Designing a Minibinder for an Actinomycete Transcriptional Regulator

A tyrosine sits on a helix of the target, its ring offering a flat surface and its hydroxyl a hydrogen bond, in a site it shares with leucines and arginines. The target is an HTH-type transcriptional regulator MT1864/Rv1816-like C-terminal domain-containing protein from Actinomycetes. All structures and binding effects here are computed, and none is measured.

Target sequence: MLAALAIRGWVHMTLDLELVQSCKGIGSRERLYRAVLAFLTVARERPYLYALMFITPSRDPRAIITAASRAQDVFLAIVADVVGQGDARSRGALLMSSAHGIAGMERSGQLSEKKWGTTGDQLLQQLIALLGR

Starting binder, 74 residues: SASAEEERKFAIYEAAFEKAMELMDKQRREGYVDIDEIIKEARKYIKKKFPDVSDEFIKTLFKDVKEVLEKLAA

Predicted complex (target, then binder):
Amino acid sequence: MLAALAIRGWVHMTLDLELVQSCKGIGSRERLYRAVLAFLTVARERPYLYALMFITPSRDPRAIITAASRAQDVFLAIVADVVGQGDARSRGALLMSSAHGIAGMERSGQLSEKKWGTTGDQLLQQLIALLGR
Amino acid sequence: SASAEEERKFAIYEAAFEKAMELMDKQRREGYVDIDEIIKEARKYIKKKFPDVSDEFIKTLFKDVKEVLEKLAA
């Protein structure tokens, strides 16, 4: 049953990413920002569901892996629209690891605007700007 | 219906897991983690919130929750 909750979380993520992907009028960098923000929003609003989604269960891991892979495929297509197909996997990994780091620092109180002069949202925007075209 | 019963089971599992995680976060802020205490308190919470749930369902539920907490605490 907890594995099924994680799968439902990934299915919902896939639907959100597909809606972002379909927004043709906002530009590819804005779609990428909203795609990464979709993950960060789950981490902020549903931190326990977010943690559960990234746990590989001992029993029947294939269903979670399949559900997560579908979300990853949509995400990587959105990344590819910005950086090209050849760089999409490595840049997607950079973005996802950065999103995890932002969420973790926010939860621990280590990402304060007073200390760093930035917010998690601004940091994400800066990272996407650095990815090039 | 069978669909409605399945959705109720999901709601109980979600409530149990979220309560357990809240308790673990509280313990971490106090400088410790005691998973057996977390399970004991979360079980009381679920029995109060859902008093008609069978003991067998509660046992299976908290076996699953405990396994996840052990992975997160490791």
């Amino acid at each position: 049953m907890l594995a099924a909750l994680a799968i439902r979380g990934w299915v919902h993520m896939t639907l959100d990413l597909e809606l972002v992907q379909s927004c043709k009028g906002i530009g590819s960098r804005e779609r990428l920002y909203r795609a990464v923000l979709a993950f960060l929003t789950v981490a902020r609003e549903r931190p326990y569901l977010y943690a559960l989604m990234f746990i590989t269960p001992s029993r029947d891991p294939r269903a979670i892996i399949t559900a997560a892979s579908r979300a990853q495929d949509v995400f990587l297509a959105i990344v590819a629209d910005v950086v090209g197909q050849g760089d999409a996997r490595s840049r997607g990994a950079l973005l996802m690891s950065s999103a995890h780091g932002i969420a973790g620092m926010e939860r621990s109180g280590q990402l304060s605007e007073k200390k760093w002069g930035t917010t998690g949202d601004q940091l994400l925007q800066q990272l996407i700007a650095l990815l090039g075209r | 219906s069978a669909s409605a019963e399945e959705e109720r089971k999901f709601a109980i599992y979600e409530a149990a897991f979220e309560k357990a995680m809240e308790l673990m976060d509280k313990q971490r802020r106090e400088g410790y983690v005691d998973i057996d205490e977390i399970i004991k308190e979360a079980r009381k919470y679920i029995k109060k919130k859902f008093p008609d749930v069978s003991d067998e369902f509660i046992k299976t539920l908290f076996k699953d929750v405990k396994e996840v907490l052990e992975k997160l605490a490791a």

The binder's first helix runs past the target's M1, L2, L5, R8 and R46 to that tyrosine, Y48. Its third helix meets L2, L52 and the loop from I55 to R59. Substitutions are always in the binder, and each design is built on and compared with the template, the best design so far.

What happens with F10→N and F17→L? F10 lies against the target's M1, A4, L5 and R8, and F17 against L2, Y48 and L52.

Result: Predicted affinity is lower, and the binder cannot be placed reliably. Removing both rings probably costs nonpolar surface, though their separate effects are unknown.

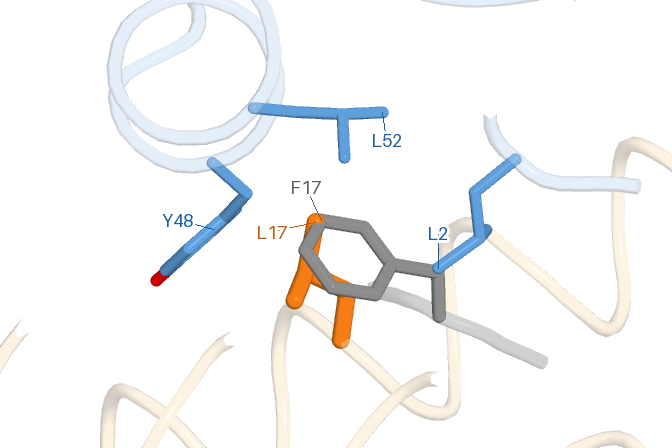
F17→L beside the target's L2, Y48 and L52, with the old side chain gray, the new one orange and target residues blue. The close-ups each come from a single predicted structure, whose polar contacts are dashed; a bond that most other predictions lack is treated as absent in the text.

How about D64→E with L72→Y? D64 touches the target's L2 and forms a salt bridge with R59, while L72 touches I55.

Result: Computed binding is about the same, so the template stays. E64 trades R59 for hydrogen bonds to the backbone of M1 and L2, and Y72 still meets I55. The binder's E18 loses its bridge to R46, so gains and losses may cancel.

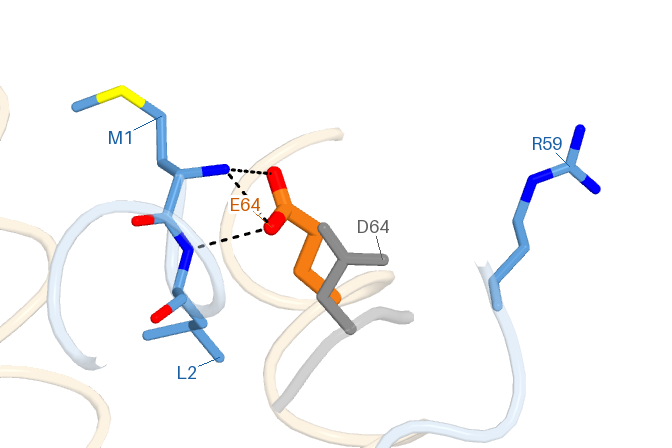
D64→E with the target's M1, L2 and R59.

What does E41→K do? This second-helix position has no steady contact with the target.

Result: The substitution is predicted to boost binding, and this design becomes the template. K41 makes no steady contact either. Elsewhere, the binder's V65 reaches L2, while F10 leaves M1, Y13 leaves L2 and E18 loses its R46 bridge. These shifts do not explain the gain.

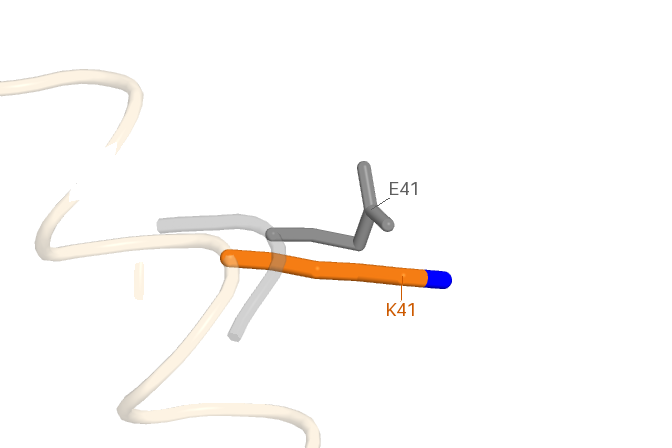
E41→K, with no target residue close enough to draw.

What follows from E18→F and M21→L? Both original side chains rest on the target's Y48.

Result: Computed binding goes down sharply, with no dependable bound arrangement. A bulky ring and a branched chain may fit around Y48 less easily than the flexible originals.

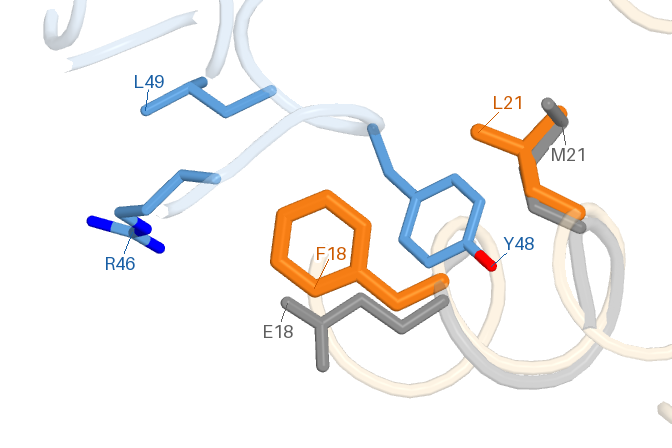
E18→F and M21→L near the target's R46, Y48 and L49.

Where do E7→D and L61→A lead? E7 pairs with the target's R8, and L61 touches M1.

Result: The predicted loss is large. D7 keeps the salt bridge, but A61 no longer reaches the target, while the binder's F10 and Y13 regain M1 and L2. Trimming the leucine may loosen the packing around M1, although the shorter acid could also contribute.

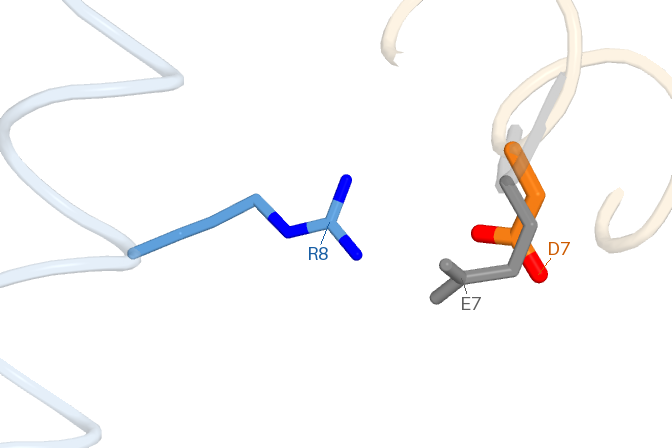
E7→D beside the target's R8.

What about E18→M alone? In the template, E18 lies against the target's Y48.

Result: It is computed to be unfavorable. M18 still touches Y48, so the contacts offer little explanation. With the target's R46 nearby, this spot may prefer a polar side chain.

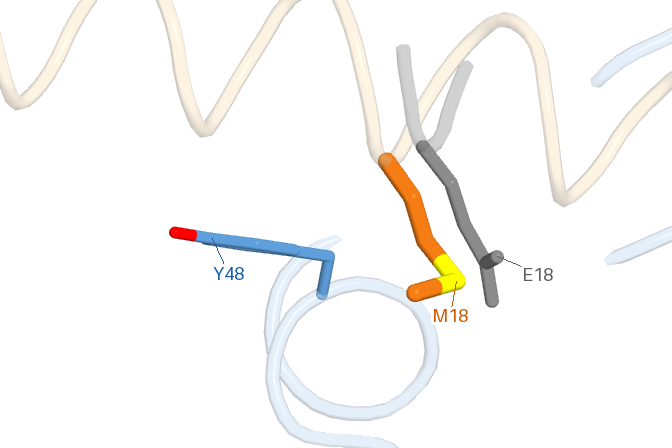
E18→M beside the target's Y48.

How do E7→D, E14→V and F57→L fare together? E7 bridges to the target's R8, E14 touches L5 and bridges to R46, and F57 meets M1.

Result: Predicted affinity is much lower. V14 keeps L5 but cannot pair with R46, D7 and L57 lose steady contact, and the binder's D64 and V65 leave L2. Weakened charge pairing and thinner packing are both plausible causes.

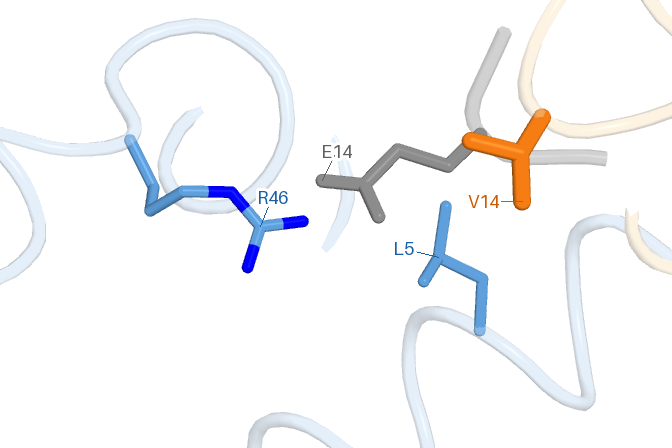
E14→V with the target's L5 and R46.

What comes of F10→E, M21→R and D64→M? F10 covers the target's A4, L5 and R8, M21 touches Y48, and D64 meets L2 and hydrogen-bonds to the M1 backbone.

Result: The set is predicted to diminish binding greatly, and the binder's position becomes uncertain. Charges replace nonpolar contacts while a hydrogen-bonding carboxylate disappears, and any of these could be costly.

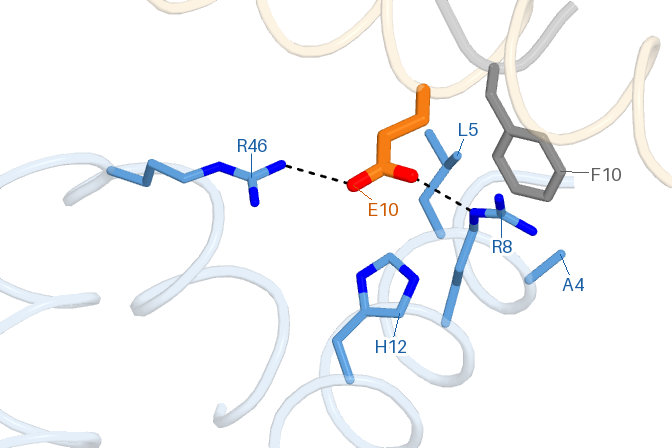
F10→E among the target's A4, L5, R8, H12 and R46.

What if the third helix takes L61→F, D64→Y and K71→Y? L61 touches the target's M1, D64 touches L2 and bonds to the M1 backbone, and K71 bonds to the T56 backbone.

Result: Computed binding falls steeply, and no trustworthy complex emerges. The rings may crowd this face while displacing its backbone hydrogen bonds.

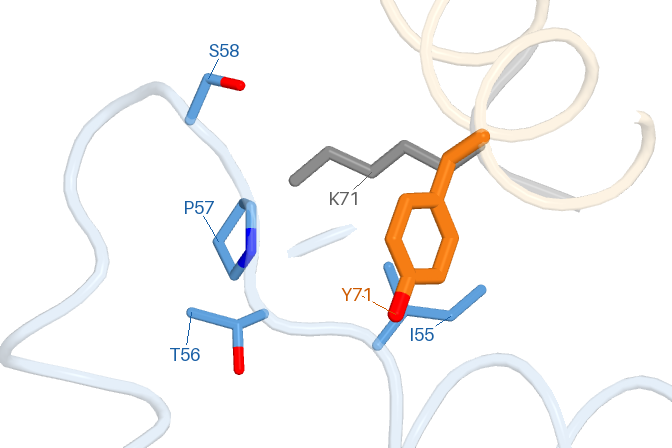
K71→Y, laid onto the earlier design's pose, with the target's I55, T56, P57 and S58.

And F10→L with D64→E? F10 sits against the target's A4, L5 and R8, and D64 contacts L2 and the M1 backbone.

Result: This pair brings a predicted gain and becomes the template. L10 meets M1 and L5, E64 hydrogen-bonds to the backbone of both M1 and L2, and the binder's Y13 regains L2. Leucine keeps position 10 nonpolar, and the longer acid may reach the backbone more easily. Neither earns the credit alone, especially as D64→E with L72→Y makes little difference.

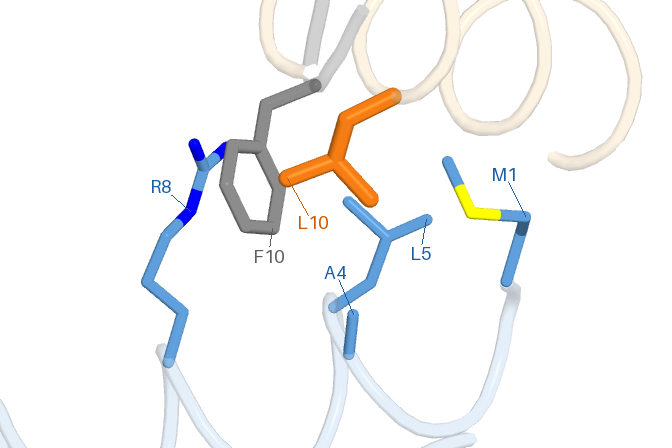
F10→L with the target's M1, A4, L5 and R8.

What do L10→V, E14→H and E64→D do? L10 touches the target's M1 and L5, E14 touches L5 and pairs with R46, and E64 holds the M1 and L2 backbone.

Result: They are computed to be strongly unfavorable. V10 loses M1, H14 loses the R46 bridge, and D64 turns to R59, which the binder's E67 gives up for S58. The binder probably has a weaker hold on the start of the target's chain.

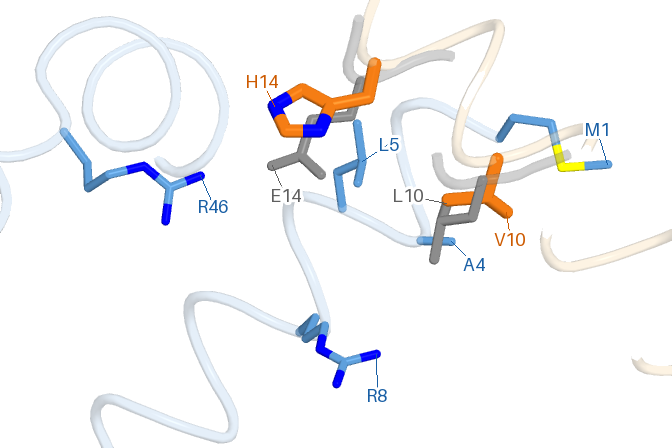
L10→V and E14→H with the target's M1, A4, L5, R8 and R46.

What is the effect of E18→N, K66→R and V68→A? In this template, E18 touches the target's Y48 and pairs with R46, K66 has no steady partner, and V68 contacts L2 and L52.

Result: Computed binding goes up, and all three substitutions enter the template. N18 keeps Y48 without the salt bridge, R66 has no steady partner, and A68 only grazes L2 and I55. The binder's K71 gains contact with T56, and L72 with A51. A smaller residue 68 may let the helix settle closer, but no design isolates it.

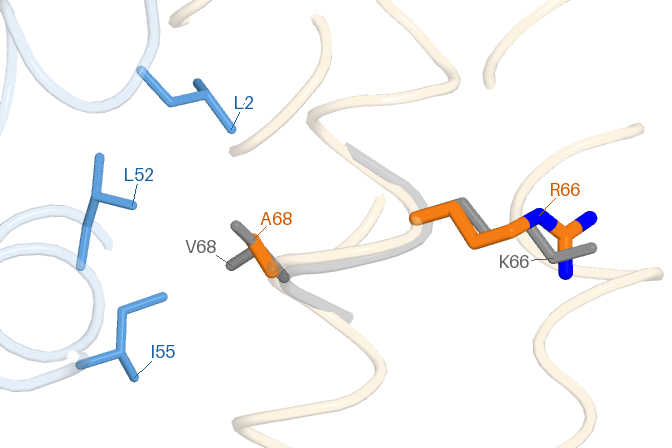
V68→A and K66→R, with the target's L2, L52 and I55.

How does the template respond to L10→F, E67→Q and K71→I? L10 meets the target's M1, L5 and R8, E67 pairs with R59, and K71 lies along I55, T56 and P57, bonding to the T56 backbone.

Result: Predicted affinity is lower. F10 adds contact with A4, but Q67 lets go of R59 and I71 retains only I55. The lost polar links to the loop may matter, though the ring could share the blame.

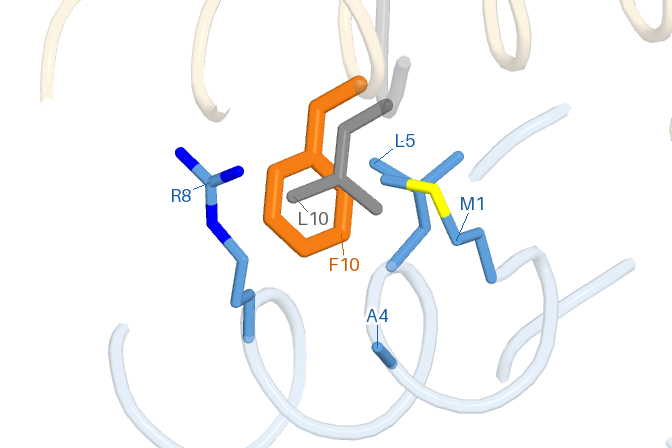
L10→F with the target's M1, A4, L5 and R8.

What about F17→L, I58→L and L72→F? F17 spans the target's L2, Y48 and L52, I58 has no steady target contact, and L72 touches A51 and I55.

Result: A large loss is predicted. L17 no longer reaches L2, F72 keeps the same partners, and L58 stays clear of the target. Both designs carrying F17→L decline, suggesting that the ring's reach matters, but each carries other substitutions too.

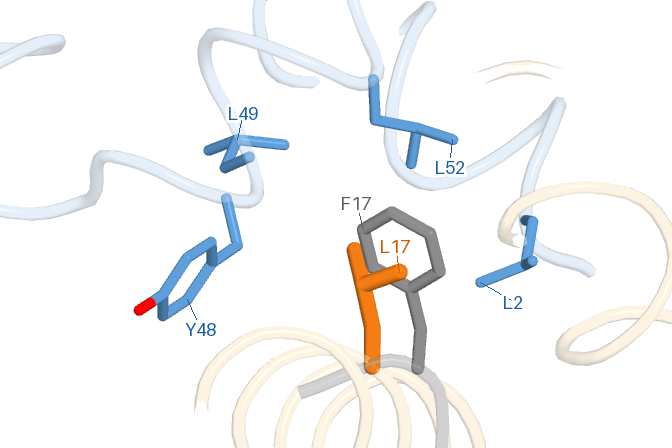
F17→L with the target's L2, Y48, L49 and L52.

What happens with E14→Q and E64→A? E14 touches the target's L5 and pairs with R46, while E64 touches L2 and bonds to the M1 and L2 backbone.

Result: The pair is predicted to diminish binding. Q14 still touches L5 and A64 still touches L2, but the salt bridge and backbone bonds vanish, which points to the carboxylates as the useful parts.

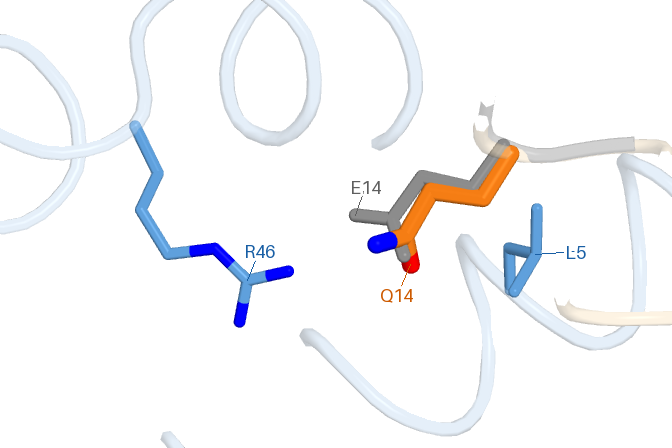
E14→Q with the target's L5 and R46.

What does A68→F do? The alanine makes only light contact with the target's L2 and I55.

Result: Computed binding goes down. F68 reaches L52, I55 and P57, but the binder's K71 loses I55 and L72 loses A51. The ring probably props the helix away, gaining contacts at its neighbors' expense.

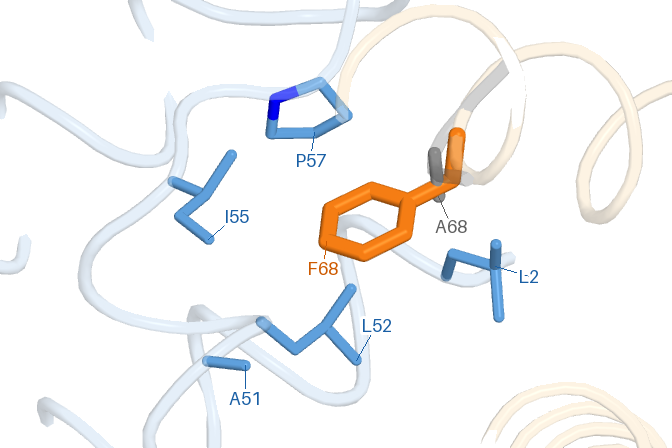
A68→F among the target's L2, A51, L52, I55 and P57.

The best design overall carries F10→L, E18→N, E41→K, D64→E, K66→R and V68→A. Its interface is modelled with confidence, and its predicted affinity is much higher than that of the starting binder.

Final sequence: SASAEEERKLAIYEAAFNKAMELMDKQRREGYVDIDEIIKKARKYIKKKFPDVSDEFIKTLFKEVREALEKLAA

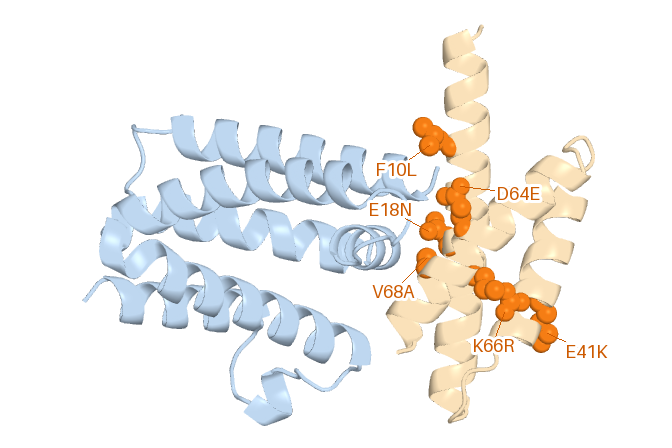
The final complex, with the target pale blue, the binder pale orange and side chains that differ from the start as orange spheres.

What does this target want from a binder? The predictions favor a nonpolar strip on the first helix, with L10 and Y13 covering the target's M1, L2 and L5, and the F17 ring spanning L2, Y48 and L52. Around Y48 they favor a polar residue 18 beside M21, with D25 hydrogen-bonding to the tyrosine. Acids flank this strip, E7 pairing with the target's R8 and E14 with R46.

On the third helix, they favor E64 reaching the M1 and L2 backbone, E67 pairing with R59, a small residue 68, K71 bonding to the T56 backbone and L72 against A51 and I55. K41 also helps in the computation, for reasons the contacts leave open.

Designs fare worse in prediction when they put a polar residue at 10, shrink 17, neutralize 14 or 64, or place methionine at 18 or phenylalanine at 68. Only the last two are tested alone, so the others are lessons drawn from combinations.